# Designing a minibinder for a clostridial MarR family regulator

The target is a DNA-binding MarR family transcriptional regulator from Clostridia.

Target sequence: MLDEKEKYIKKVKTHLAVMMGKGRKVDKILLSQGLTRLELFAIQQIYEATNGDQEQKGIYVSALAKKMDIVLPSASRTLNSLEKRGLISREIDPDNRRNIYVMLTEKGYFVRKKCLEKVNLLVGRVVEGMGMEDMDQLITLWNRFIDQMERAVNDMTEEIDETTD

Starting minibinder sequence: QGPSKVLILFYLFFVTMYTVKLLSDPDNEEYKQEIIENLRMIEFVGNGNPEVKEFAKEVRKIAKSGDPKAVQKMMKAIRDFFKRFF

Every structure here is predicted, and every binding outcome is inferred from those structures rather than measured.

1. The first candidate makes two changes to the starting binder, F14Q in helix 1 and E43Y in helix 2, and is predicted to bind more tightly. F14 lies against the target's M19, M20 and G23, whereas glutamine stays with M20 and hydrogen bonds to its backbone. E43 meets only the target's F41, but tyrosine also reaches Q44, Q45 and E48, hydrogen bonding to Q45 and E48. Since the changes arrive together, neither can take the credit alone. This candidate becomes the working design.

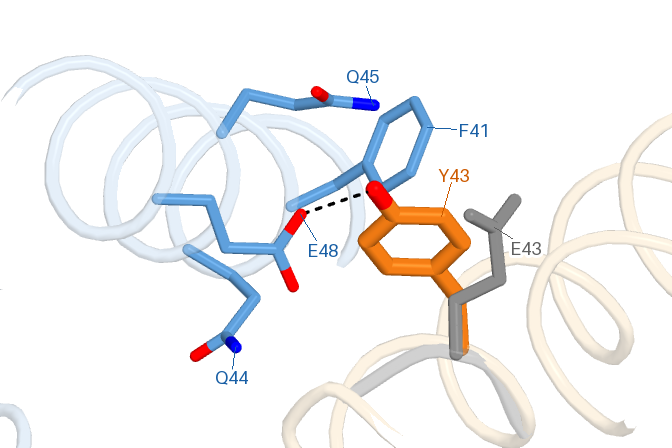
E43Y beside the target's F41, Q44, Q45 and E48, with the old side chain in gray, the new one in orange and target residues in blue. In every panel, a dashed line is a polar contact in that particular model; the description keeps to bonds found in a majority of the models.

2. Q72R, in helix 4, performs about as well in silico as the working design. The glutamine rests against the target's T157, while the arginine hydrogen bonds to N154 instead. It looks like an even trade, and Q72 stays.

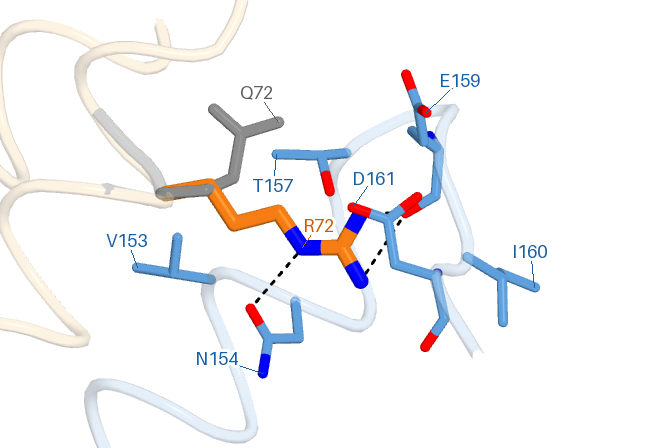
Q72R with nearby target residues, including V153, N154 and T157.

3. With Y18L in helix 1, predicted binding is essentially unchanged. Both side chains touch the target's M20, which suggests that this methionine is as content with an aliphatic neighbor as with an aromatic one. The working design keeps Y18.

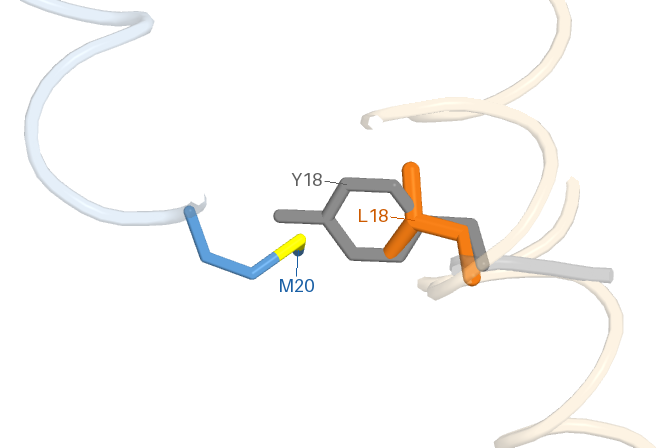
Y18L next to the target's M20.

4. Pairing E51Q in helix 3 with K83N in helix 4 is computed to be neutral. Position 51 has no consistent contact with the target in either form. K83 makes a salt bridge to the target's D147, which the shorter, uncharged asparagine gives up, only grazing N143. That bridge appears dispensable, at least in this pairing. Neither change is carried forward.

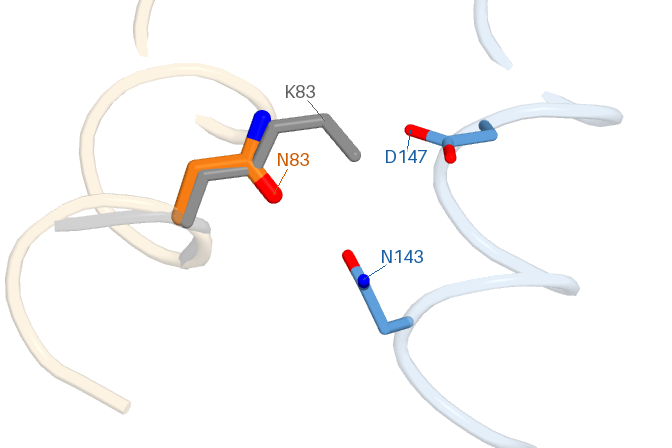
K83N with the target's N143 and D147.

5. K64T, in helix 3, is expected to leave the binder neither stronger nor weaker. The lysine lies along the target's D69, forming a salt bridge to its side chain and a hydrogen bond to its backbone. Threonine loses all of this, possibly at little cost because water competes well for charged groups on a loop. K64 remains.

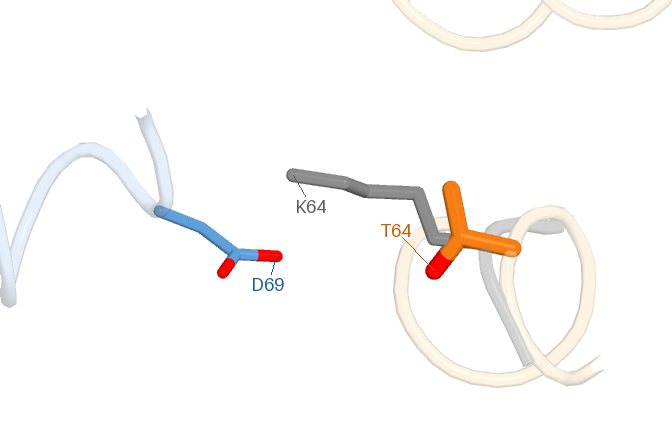
K64T near the target's D69.

6. The candidate carrying F82H, in helix 4, is predicted to bind about as tightly as the working design. Phenylalanine sits against the target's I139, W142 and N143. Histidine exchanges I139 for I146 and adds a hydrogen bond to N143, so a polar gain may offset the loss of a greasier ring. The change is not adopted.

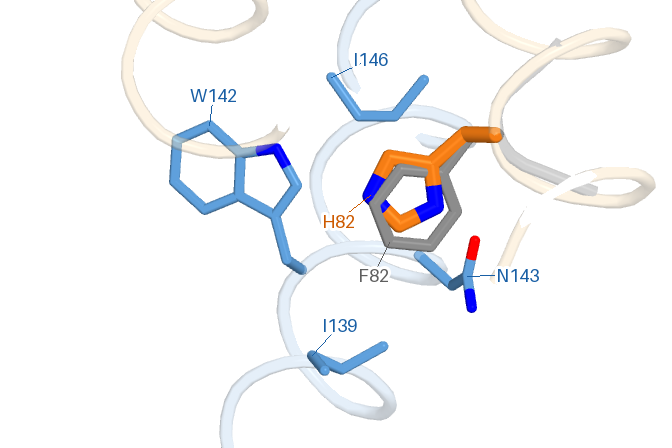
F82H among the target's I139, W142, N143 and I146.

7. Y43S, in helix 2, makes little difference in silico. Serine still touches the target's F41 but loses the tyrosine's contacts with Q44, Q45 and E48, while the backbone of the binder's G48 regains a hydrogen bond to the target's E48. That may compensate. Alternatively, the first candidate's gain may owe more to Q14, or to removing a glutamate near the target's E48, than to the tyrosine itself. Y43 stays in the working design.

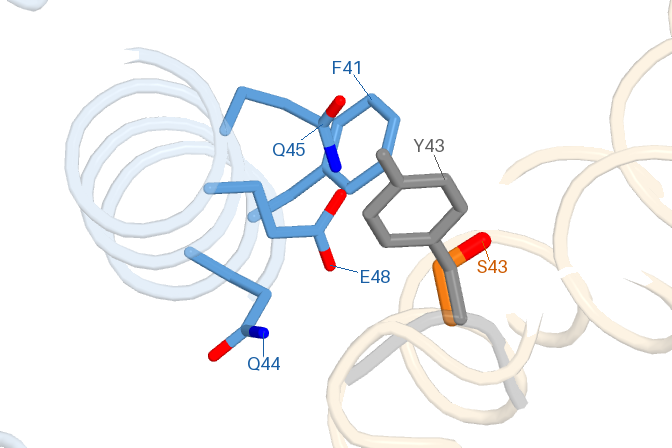
Y43S with the target's F41, Q44, Q45 and E48.

8. F44N, also in helix 2, underperforms the working design in silico. The phenylalanine fills a largely hydrophobic patch formed by the target's L40, Q44, C115 and L116, whereas asparagine reaches only L40 and F41. Other contacts go too, including the salt bridge from the binder's E34 to the target's R37 and the hydrogen bond from the binder's N47 to the target's Q44. A polar amide is probably a poor match for these greasy surroundings, and F44 is retained.

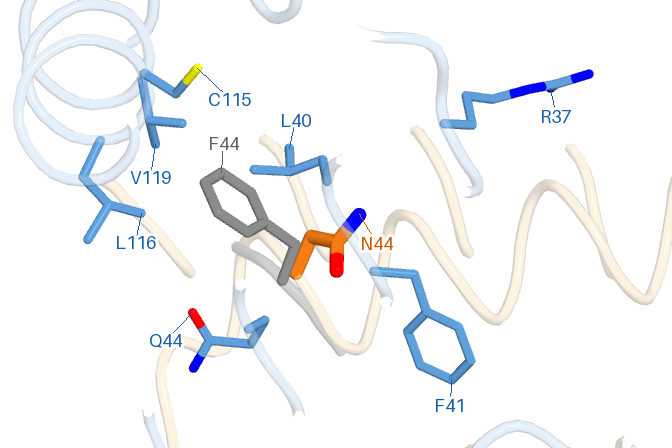
F44N with surrounding target residues, including L40, F41, Q44, C115 and L116.

9. A turn earlier in helix 2, R40Y is computed to be favorable. The arginine contacts the target's L38 and F41, and tyrosine keeps both while adding R37. An aromatic ring plausibly suits the leucine and phenylalanine better, and the change also removes a positive charge near the target's R37. Elsewhere, the backbone of the binder's G48 again hydrogen bonds to the target's E48. R40Y joins the working design.

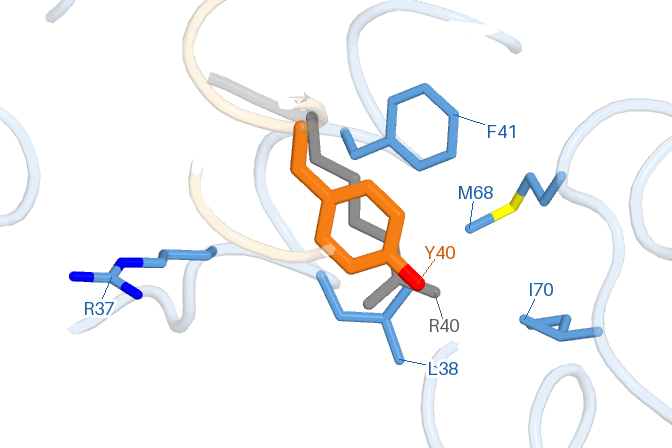
R40Y with the target's R37, L38, F41, M68 and I70.

10. K69Y, in the loop before helix 4, leaves predicted binding about where it is. In the working design, the lysine has no lasting partner on the target. Tyrosine settles against the target's T157 and D161 and hydrogen bonds to D161. These residues lie near the end of the target chain, where flexibility may limit what a new contact is worth. K69 is kept.

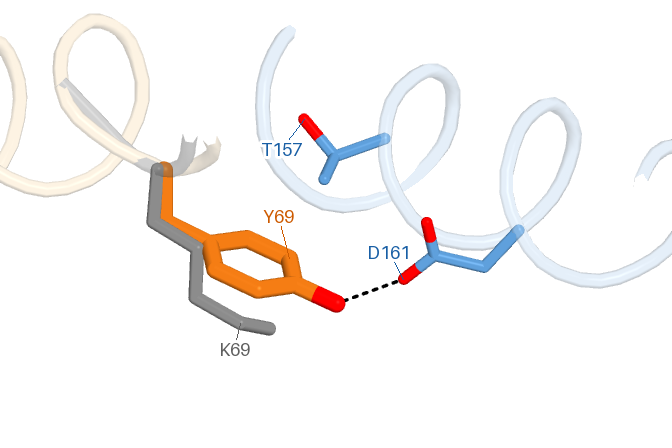
K69Y beside the target's T157 and D161.

11. Back in helix 2, F44V is on a par with the working design in silico. Like asparagine before it, valine touches the target's L40 and F41 and lets go of Q44, C115 and L116. Losing those contacts therefore seems insufficient to explain the asparagine result, and being nonpolar may matter more here than being large. The working design continues with F44.

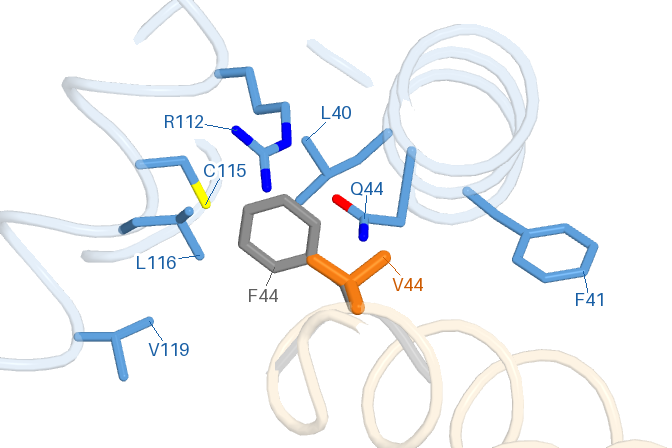
F44V with nearby target residues, including L40, F41, Q44, C115 and L116.

12. Together, K21L in helix 1 and M75E in helix 4 have no clear effect on computed binding. Leucine only brushes the target's M20, which the lysine leans on. Glutamate keeps the methionine's contacts with the target's M149, E150 and V153 and hydrogen bonds to the E150 backbone, but it also brings a negative charge close to that acidic side chain. Gains and losses may cancel, though the two changes cannot be separated. Neither is kept.

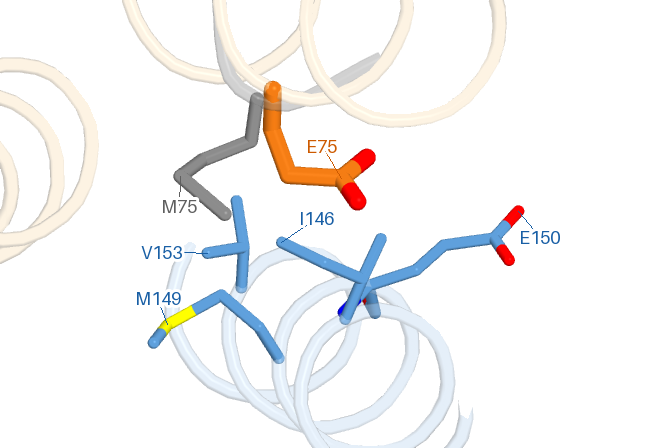
M75E with the target's I146, M149, E150 and V153.

13. F13L, in helix 1, is expected to give a binder of similar strength. Phenylalanine spans the target's L16, M19, M20 and W142, while the smaller leucine holds on to M19 and W142. Partial hydrophobic cover seems to be enough, perhaps because the binder's M17 also meets the target's L16 and M20. F13 stays.

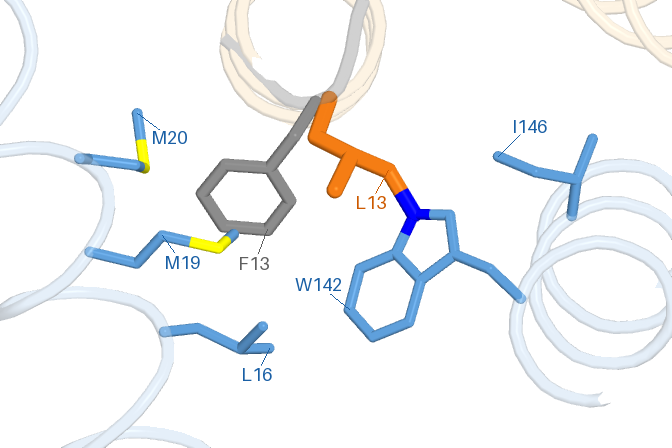
F13L among the target's L16, M19, M20, W142 and I146.

14. Further along helix 1, L23F is computed to be neither favorable nor unfavorable. Both residues contact the target's V153 and M156, so the larger ring finds no new partner, and the binder's M75 loses touch with the target's V153. Extra bulk appears to bring no net benefit, and L23 remains.

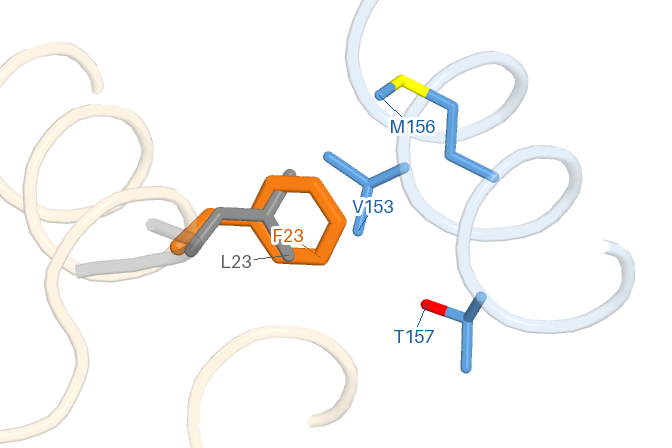
L23F next to the target's V153, M156 and T157.

15. The candidate with F82S, in helix 4, outperforms the working design in silico. The ring's packing against the target's I139, W142 and N143 gives way to hydrogen bonds with W142 and N143, and the binder's L12 now reaches the target's W142. Histidine also bonds to N143 but brings no gain in an earlier working design, so polarity alone is an unlikely explanation. The bond to W142 may be what counts, or serine's small size may let the surfaces settle closer. F82S is carried forward.

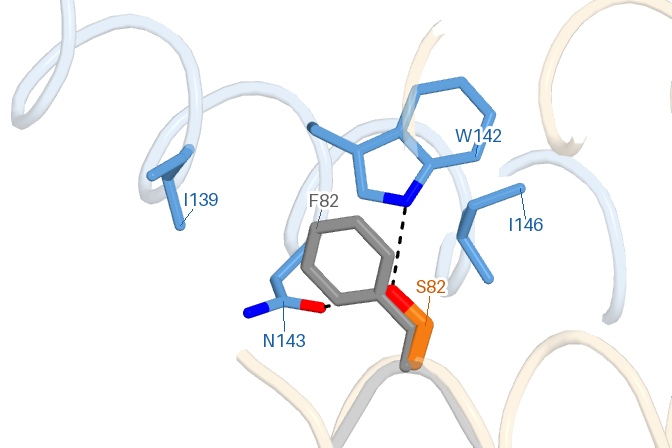
F82S with the target's I139, W142, N143 and I146.

That last candidate is the best design overall. It carries F14Q, R40Y, E43Y and F82S, has a confidently predicted interface, and outperforms the starting binder in silico by a wide margin.

Final sequence: QGPSKVLILFYLFQVTMYTVKLLSDPDNEEYKQEIIENLYMIYFVGNGNPEVKEFAKEVRKIAKSGDPKAVQKMMKAIRDFSKRFF

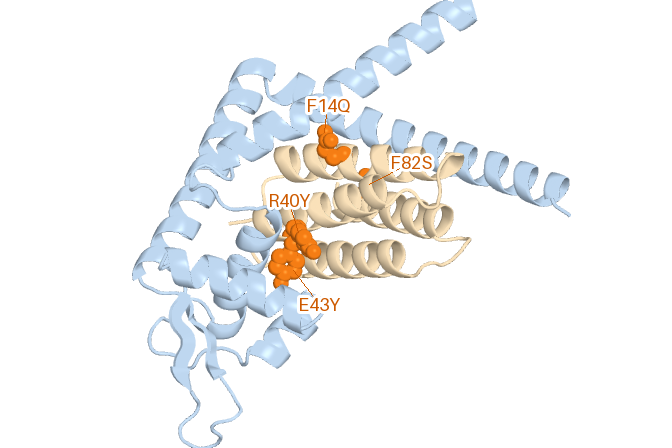
The final complex, with the target in pale blue, the binder in pale orange and the side chains that differ from the start as orange spheres.

The predictions favor a mostly hydrophobic interface with a few well-placed polar groups. In binder helix 1, V6 and L7 meet the target around V123, L9 and F13 meet its W142, and F13 and M17 cover its L16 and M20. Of these binder positions only 13 is varied, and it accepts leucine. In helix 2, the models prefer tyrosine to arginine at position 40, facing the target's R37, L38 and F41, and a nonpolar side chain at position 44, where phenylalanine and valine both serve. The binder's Q14 and Y43 are favored as a pair, although serine does about as well at 43. In helix 4, position 82 does best with a small hydrogen-bonding side chain beside the target's W142 and N143.

The thing to avoid is a polar residue such as asparagine at binder position 44. Little predicted gain comes from extra bulk at position 23, or from the reshuffled polar contacts at positions 64, 69, 72 and 83.